Antibody Fv designs against a TIR domain-containing protein

The target, a TIR domain-containing protein from a viral metagenome: MLWVNNNLLKYQKFRDIFRETFDGTFLDLSKVSPSQLANEVDSIINHHTNCCVFLGYLEPGWMLESSHQTRIRKLFRKFPVAITTHFIESLPFSWKNEIDTFYTDAPLNKNGKANSVNNGSSIQE

The starting Fv, with heavy and light chains each numbered sequentially: VH: EVQLVESGGGLVQPGGSLRLSCAASGFTVSDYAMHWVRKAPGKGLEWVARINAEAGITRYADSVKGRFTISADTSKNTAYLQMNSLRAEDTAVYYCSREDYFSPYTLEYWGQGTLVTVSS VL: DIQMTQSPSSLSASVGDRVTITCRASQDIYYQLAWYQEKPGKAPKLLIYSADNLESGVPSRFSGSRSGTDFTLTISSLQPEDFATYYCQQGVSRSITFGQGTKVEIK

The predicted pose of the binder on its target:
């Protein structure tokens, strides 16, 4: 399950709603340096059983590497994961059917989906 | 400049009620999670309550659940702590604090505190 | 609830000493720990966030570290203005908790 936020002005709101939705240990990786983030993601995949993972802001450039994309996909297939990016278009196209929530200005529902956006097709407006 | 000013403390009898205010300046109170933390005489810090008004989320320490209510009024840029059914053990200096925007549950700014004394 | 156990409860040290305060979490809190300084009659002040990040305006003699569920605040060269009570605080659970505090006294 992957939650995506494209509005940095709602960073704290998005994070708090994500944290409140899932009961597992809340792991905040937003302060992990880009050079160490892949190793920390691998560690979580291999060593945790009940968590939700907040990655904070992910720059589009970091997300372009296929090895990073593979790691994040493994992560969100195992655990709830939340990311913030100001370019939703930087996400792999193959992920569009696996993204459960785009967060904008609308409150998230109990399943973590935005009231006005359920996939990447409405972001182009 | 970020500033937090608590008010509304005083002497109250057990079973009484009191409302604390935390007037904020230099930021919009609904853009940040706001906290109340207390320090009883001779004791350490104890977290009391948290509100994220933008997210509509409140949390309370078990010791105050059902008795205390945290709220925020964006038009007055003020957070509140409504304290009901007060007990002697609620006697403390009460601080409001603003959580850091990017580091959750990190209490970056603090007010100077307001004293609440619960005594017969 | 997550319990935070600080040690020692108090210590005495001389100006220039290296001071170490430890905080142990009752369960895994990852890096989500903060350190605060409290002086008599003053509001607490944030020193360290996310276990090892120094808050802006805090002197570089302060540092934090993590080893599993054990966290350390270090003052590399104690100054007269550093006598205070220090608290750790976990930021993982929805019920935030502080350690009991460590009083640092200047000899």
């Amino acid at each position: 399950m992957l939650w995506v936020n494209n509005n940095l002005l709602k960073y704290q709101k998005f994070r708090d709603i994500f944290r409140e939705t899932f009961d597992g240990t809340f792991l905040d990786l937003s302060k992990v340096s880009p050079s160490q983030l892949a190793n920390e993601v691998d560690s979580i995949i291999n060593h945790h059983t009940n968590c939700c993972v907040f990655l904070g802001y992910l720059e589009p450039g970091w997300m372009l590497e296929s090895s990073h994309q593979t790691r994040i996909r493994k992560l969100f297939r195992k655990f709830p994961v939340a990311i913030t990016t100001h370019f939703i278009e930087s996400l792999p196209f193959s992920w569009k059917n696996e993204i459960d929530t785009f967060y904008t200005d609308a409150p998230l529902n109990k399943n973590g989906k935005a009231n006005s956006v359920n996939n990447g097709s409405s972001i182009q407006e | 400049e970020v500033q937090l000013v608590e008010s509304g403390g005083g002497l109250v009898q057990p079973g009484g009620s009191l409302r604390l205010s935390c007037a904020a300046s230099g930021f919009t109170v609904s853009d940040y999670a706001m906290h109340w933390v207390r320090k009883a005489p001779g004791k350490g810090l104890e977290w009391v309550a948290r509100i994220n008004a933008e997210a509509g989320i409140t949390r309370y320490a078990d010791s105050v659940k059902g008795r205390f209510t945290i709220s925020a009024d964006t038009s007055k840029n003020t957070a509140y702590l409504q304290m009901n059914s007060l007990r002697a053990e609620d006697t403390a200096v009460y601080y409001c604090s603003r959580e850091d925007y990017f580091s959750p549950y990190t209490l970056e700014y603090w007010g100077q505190g307001t004293l609440v004394t619960v005594s017969s | 609830d997550i319990q935070m156990t600080q040690s020692p409860s108090s210590l005495s040290a001389s100006v220039g000493d290296r001071v170490t305060i430890t905080c142990r979490a009752s369960q895994d809190i990852y890096y989500q720990l903060a350190w605060y300084q409290e002086k008599p009659g003053k509001a607490p002040k944030l020193l360290i966030y996310s276990a090892d990040n120094l808050e802006s305006g805090v002197p570089s003699r302060f540092s934090g570290s993590r080893s599993g569920t054990d966290f350390t605040l270090t003052i590399s060269s104690l100054q007269p203005e550093d006598f205070a009570t220090y608290y750790c605080q976990q930021g993982v659970s929805r019920s935030i908790t502080f350690g009991q505090g460590t009083k640092v006294e200047i000899k």

All structures and binding outcomes here are computed predictions, not measurements.

Design 1. Heavy N52Y, Y101F and S103V together give a far poorer predicted binder than the starting Fv, with no reliable placement on the target. In the start, heavy N52 in CDR-H2 hydrogen-bonds to target D16. In CDR-H3, heavy Y101 rests against target Y11 and Q12 and hydrogen-bonds to the backbone of target L9 and Y11, while heavy S103 only grazes the surface. The edits remove polar groups and add bulk, but their effects cannot be separated. The start remains the working design.

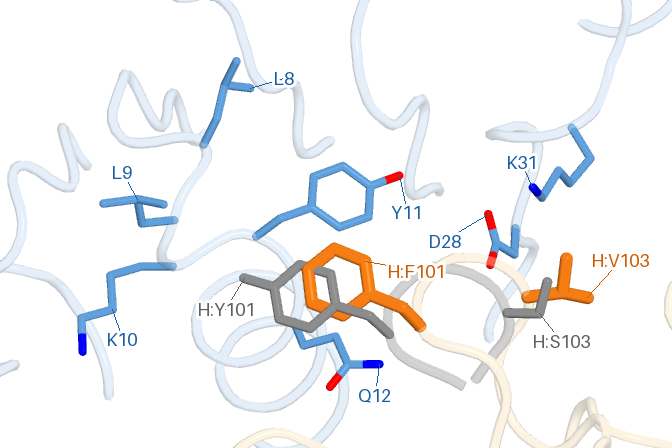
Heavy Y101F and S103V near target L9, Y11, Q12 and K31, with old side chains gray, new ones orange and target residues blue. These views use one predicted model apiece and draw its polar contacts as dashes; only those that persist from model to model count as bonds in the text.

Design 2. Heavy N52H alone is predicted to impair binding severely. The asparagine hydrogen-bonds to D16 on a target helix, and with histidine the complex is too uncertain to show what replaces that bond. The larger ring may fit poorly among these particular neighbours. The edit is dropped.

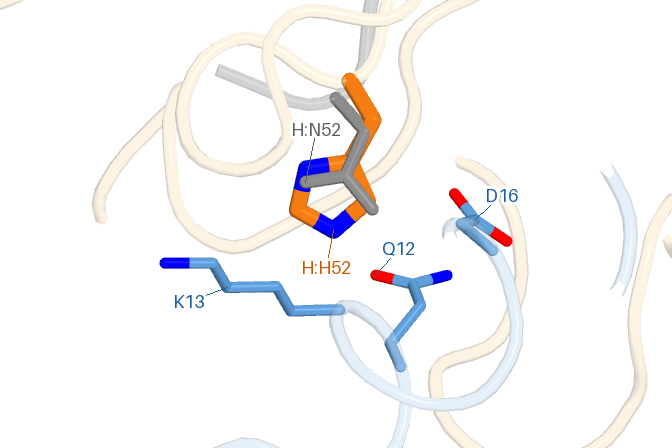
Heavy N52H beside target Q12, K13 and D16.

Design 3. With heavy Y32S, Y101P and Y105N plus light Y30F, the modelled interaction gets much weaker, and no dependable pose emerges. Heavy Y32 has only slight contact with target Q12, but the other tyrosines do more. Heavy Y101 covers target Y11 and Q12, heavy Y105 lies against and hydrogen-bonds to target R19, and light Y30 in CDR-L1 sits on target L27 and L29 while hydrogen-bonding to target E40. Phenylalanine cannot make that last bond, and proline may distort CDR-H3. Either could contribute, and nothing is kept.

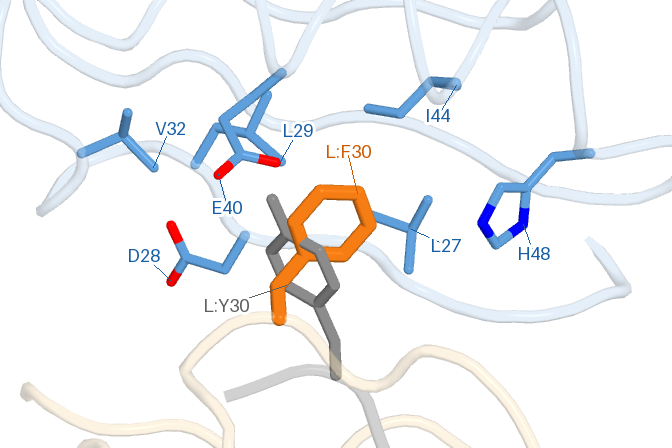
Light Y30F among target L27, L29, E40 and I44.

Design 4. Heavy A55Y, R59E and F102V with light R94N are far inferior by the score, leaving the binding mode unresolved. In the working design, heavy R59 forms a salt bridge with target E20, and light R94 in CDR-L3 pairs with target E20 and D23. Removing both positive charges and bringing in a glutamate plausibly makes this acidic patch repulsive. The edits also enlarge heavy A55, which fits against target K13 and I17, and shrink heavy F102, which touches target Y11. The working design stands.

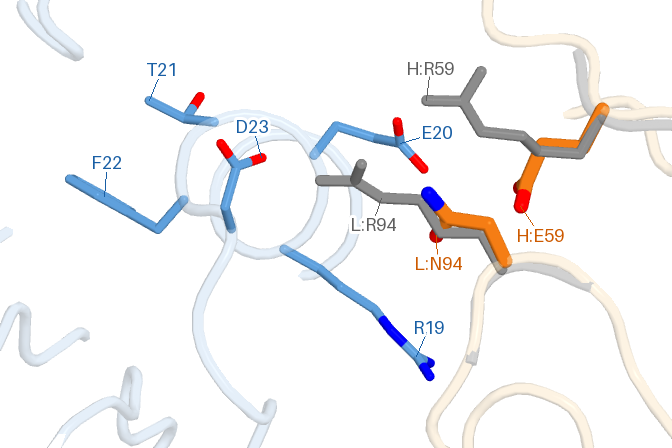
Light R94N and heavy R59E near target R19, E20 and D23, with the variant overlaid on the earlier design's pose.

Design 5. The single edit heavy R50E makes a much poorer predicted binder, without a trustworthy pose. Heavy R50 in CDR-H2 forms a salt bridge with target D16 but also lies close to the like-charged target R15. Glutamate could relieve that repulsion, at the cost of facing the aspartate with another acid. The result suggests that the D16 pairing matters more, and the arginine stays.

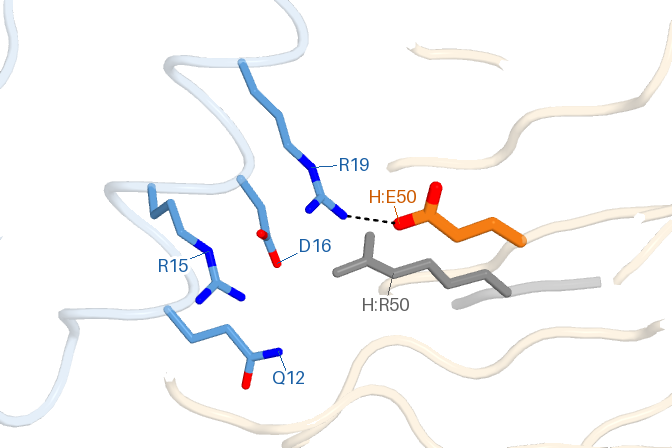
Heavy R50E near target Q12, R15, D16 and R19.

Design 6. Heavy F102L with light G91N and R94I is predicted to impair binding greatly, and the Fv finds no convincing position. Light G91 hydrogen-bonds to target R19 through its backbone, where an added side chain may crowd the approach. Isoleucine cannot reproduce the salt bridges of light R94 or its side-chain hydrogen bonds to the backbone of target R19, E20 and F22. Heavy F102 also gives up the ring that meets target Y11. No single cause is isolated, and all are discarded.

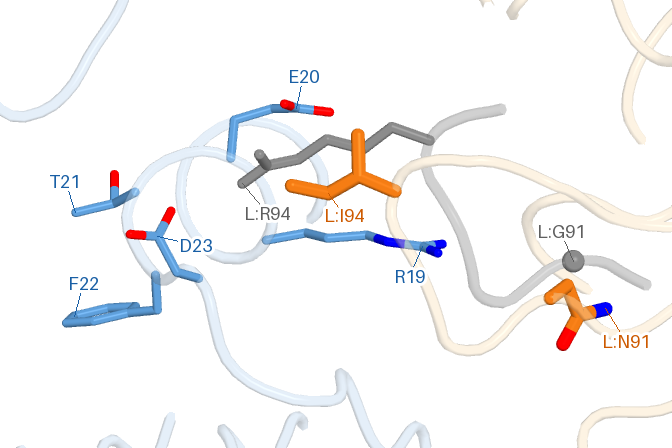
Light R94I and G91N near target R19, E20, F22 and D23.

Design 7. Heavy N52H and E54D with light E55Q yield a better predicted binder. Heavy H52 retains the hydrogen bond to target D16 and now nestles against target Q12, K13 and D16. The shorter heavy D54 keeps the salt bridge to target K10 but withdraws from target K13. Light position 55, in CDR-L2, has no consistent target contact before or after. Elsewhere, heavy D100 and F102 gain backbone hydrogen bonds to target Q12 and R15, respectively.

The same histidine fares badly alone in design 2, so its value depends on the accompanying edits. Shortening heavy 54 may leave room for the ring, although a contribution from light E55Q cannot be excluded. This becomes the working design.

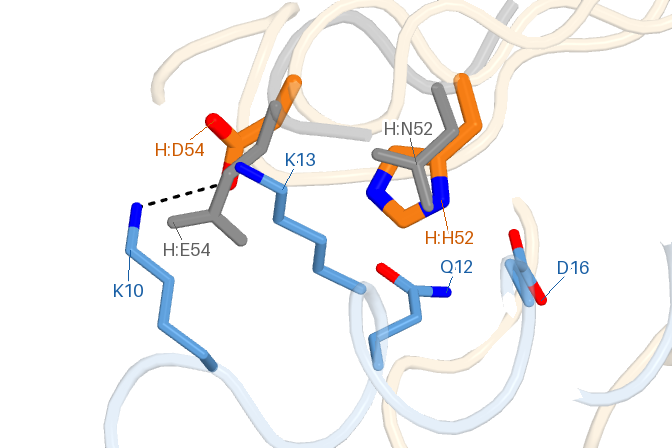
Heavy N52H and E54D beside target K10, Q12, K13 and D16.

Design 8. The modelled interaction gets stronger with heavy Y101F, P104A and Y105M plus light Y31N. Heavy F101 loses the hydrogen bond to the backbone of target L9 but preserves the ring contacts with target Y11 and Q12 and its own backbone bond to target R15. The hydroxyl is therefore dispensable here, though the same edit is part of design 1. Heavy A104 stays against target R15 and lets go of target D28. Heavy M105 lies along target R19, which the tyrosine only brushes in the working design; a flexible methionine may suit the arginine's aliphatic stem. Light position 31 remains peripheral.

Contacts also appear between heavy E99 and target Q12, light Y49 and target K31, and light V92 and target F26, while heavy D100 loses its bond to target Q12. The gain belongs to the whole set, which is carried forward.

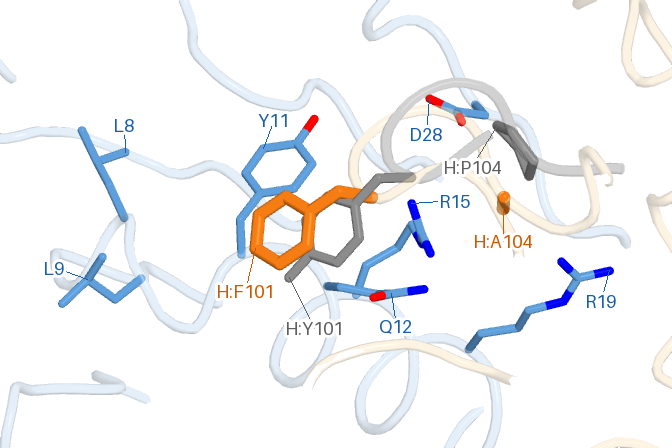
Heavy Y101F and P104A near target Y11, Q12, R15 and D28.

Design 9. Heavy I57K is far inferior by the score, and the complex can no longer be modelled with confidence. The CDR-H2 isoleucine rests against target D16 and E20. Lysine might seem a natural partner for these acids, but the position may need compact nonpolar packing, and heavy R50 and R59 already supply positive charge nearby. Isoleucine is retained.

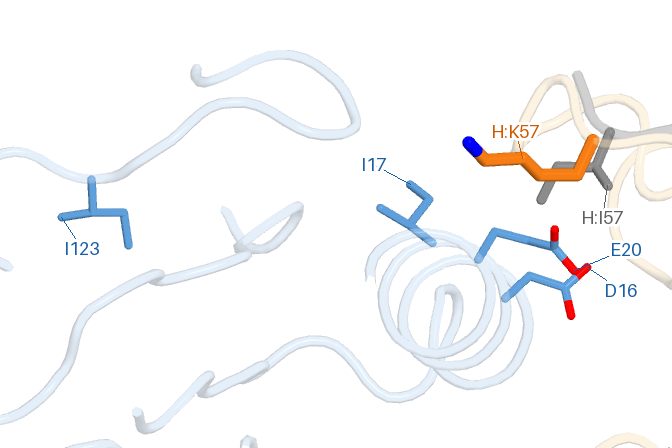
Heavy I57K near target D16, I17 and E20.

Design 10. Heavy H52Y, A104P and M105Y with light V92S make a poorer predicted binder. Heavy Y52 covers the same target residues as histidine but exchanges the hydrogen bond to target D16 for one to the backbone of target K13. The restored heavy P104 regains target D28, and heavy Y105 still contacts target R19. Light S92 keeps the backbone bond to target R19 but loses valine's contact with target F26, and light Q32 slips off target D28. The lost D16 bond and reduced light-chain packing are plausible causes. The working design is unchanged.

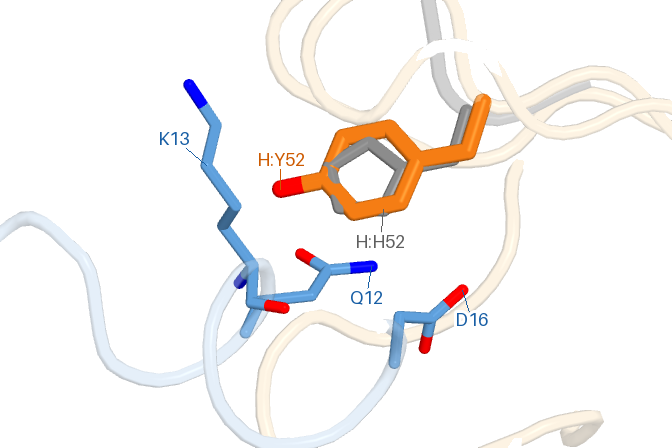
Heavy H52Y beside target Q12, K13 and D16.

Design 11. Under heavy A55Y and E99Q with light Y30L and S50Q, the modelled interaction weakens sharply and has no settled geometry. Heavy E99 in CDR-H3 forms a salt bridge with target R15 and a hydrogen bond to target Q12. Glutamine removes the repulsion from nearby target D16 but also the salt bridge. Leucine at light 30 could still meet target L27 and L29, yet cannot hydrogen-bond to target E40. Heavy A55 and light S50 only skim the target, and their larger replacements may not fit. None is adopted.

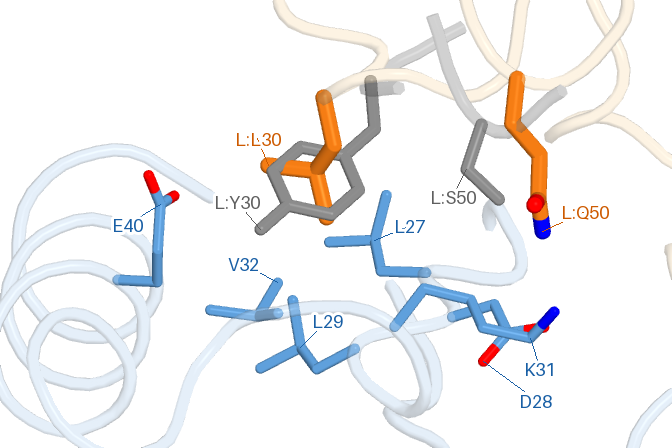
Light Y30L and S50Q near target L27, L29, K31 and E40.

Design 12. Heavy F102K with light Y30R, Q32W and V92W is predicted to impair binding heavily, leaving no credible pose. Light Q32 and V92 sit against D28 and F26 of a target strand, where tryptophans may be too large. The other edits put positive charges in place of rings: heavy F102 against target Y11, and light Y30 against target L27 and L29. Crowding and lost nonpolar contact are both possible explanations. The set is discarded.

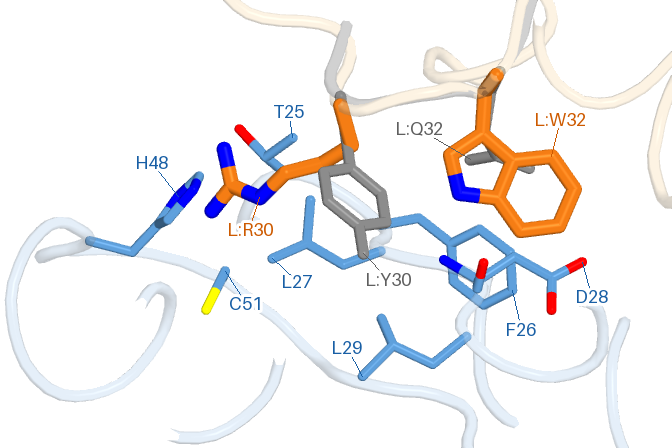
Light Y30R and Q32W near target F26, L27, D28 and L29, with the variant superimposed on the earlier design's pose.

Design 13. Heavy D100L alone is superior by the score. Both aspartate and leucine make only marginal contact with target Q12 and R15, so direct contacts do not explain the gain. The changes lie elsewhere: heavy Y32 settles against target Q12, heavy F102 shifts from target Y11 to K31, and light N31 hydrogen-bonds to the backbone of target D28. Heavy R50 is no longer close to target R15, while heavy E99 loses its bond to target Q12. Leucine may act by reshaping CDR-H3. The edit joins the working design.

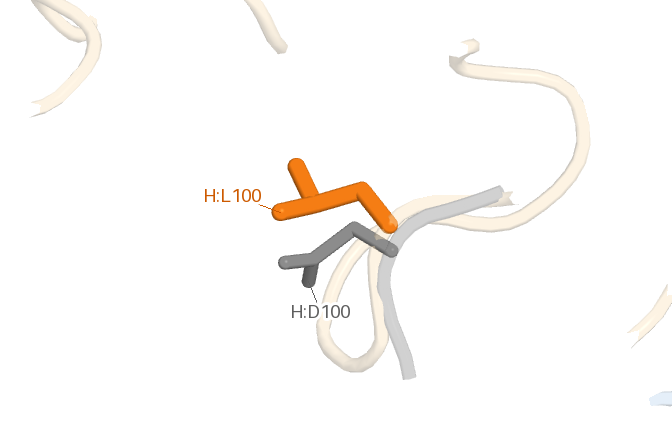
Heavy D100L, with no target residue near enough to be drawn.

Design 14. Heavy S103A with light Q32E and S93Q gives a poorer predicted binder. Heavy position 103 stays at the margin of the interface. Light E32 gains a salt bridge to target R19 but brings a negative charge close to target D28. Light Q93 lacks the backbone hydrogen bond that serine makes to target R19, and heavy M105 loses its contact with that arginine. The new salt bridge apparently does not offset these costs, and the edits are not kept.

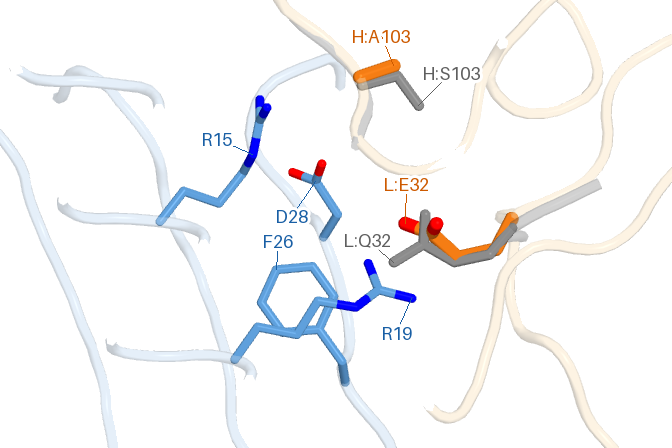
Light Q32E and heavy S103A near target R15, R19, F26 and D28.

The best design overall is design 13, a far better predicted binder than the start, with a confidently modelled interface. It carries heavy N52H, E54D, D100L, Y101F, P104A and Y105M, and light Y31N and E55Q.

Its sequence: VH: EVQLVESGGGLVQPGGSLRLSCAASGFTVSDYAMHWVRKAPGKGLEWVARIHADAGITRYADSVKGRFTISADTSKNTAYLQMNSLRAEDTAVYYCSRELFFSAMTLEYWGQGTLVTVSS VL: DIQMTQSPSSLSASVGDRVTITCRASQDIYNQLAWYQEKPGKAPKLLIYSADNLQSGVPSRFSGSRSGTDFTLTISSLQPEDFATYYCQQGVSRSITFGQGTKVEIK

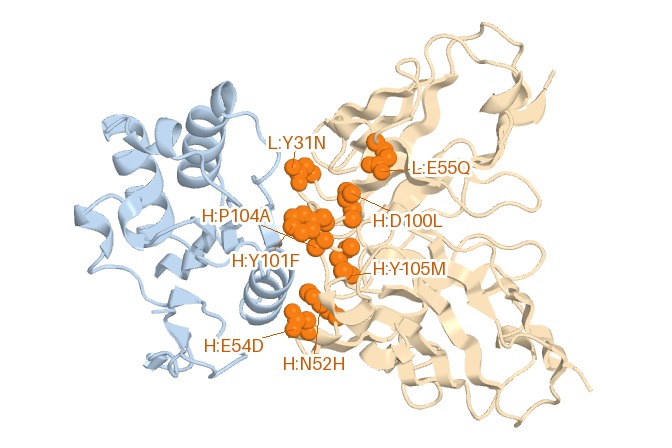
The final complex, with the target pale blue, the binder pale orange and side chains that differ from the start shown as orange spheres.

For this target, the predictions favor matched charges along the helical face and its flanking loops: heavy R50 for target D16, heavy R59 and light R94 for target E20, light R94 also for D23, and an acid at heavy 54 for target K10. Heavy H52 adds packing and a bond to target D16, but is favored only in the company of heavy D54 and light Q55.

Between these charges, they favor nonpolar side chains: heavy I57 against target D16 and E20, an aromatic ring at heavy 101 against target Y11 and Q12, and heavy M105 along target R19. Leucine is preferred to aspartate at heavy 100, apparently indirectly. On the light chain, Y30 combines a ring for target L27 and L29 with a hydroxyl for target E40, V92 meets target F26, and the backbone of light 91 to 93 holds target R19.

The clearest things to avoid are an acid at heavy 50 and lysine at heavy 57. With less certainty, because the edits come in groups, the predictions also disfavor removing the arginines that face target E20, replacing light Y30, adding bulk at heavy 55 or light 91 and 92, and placing an acid beside target D28.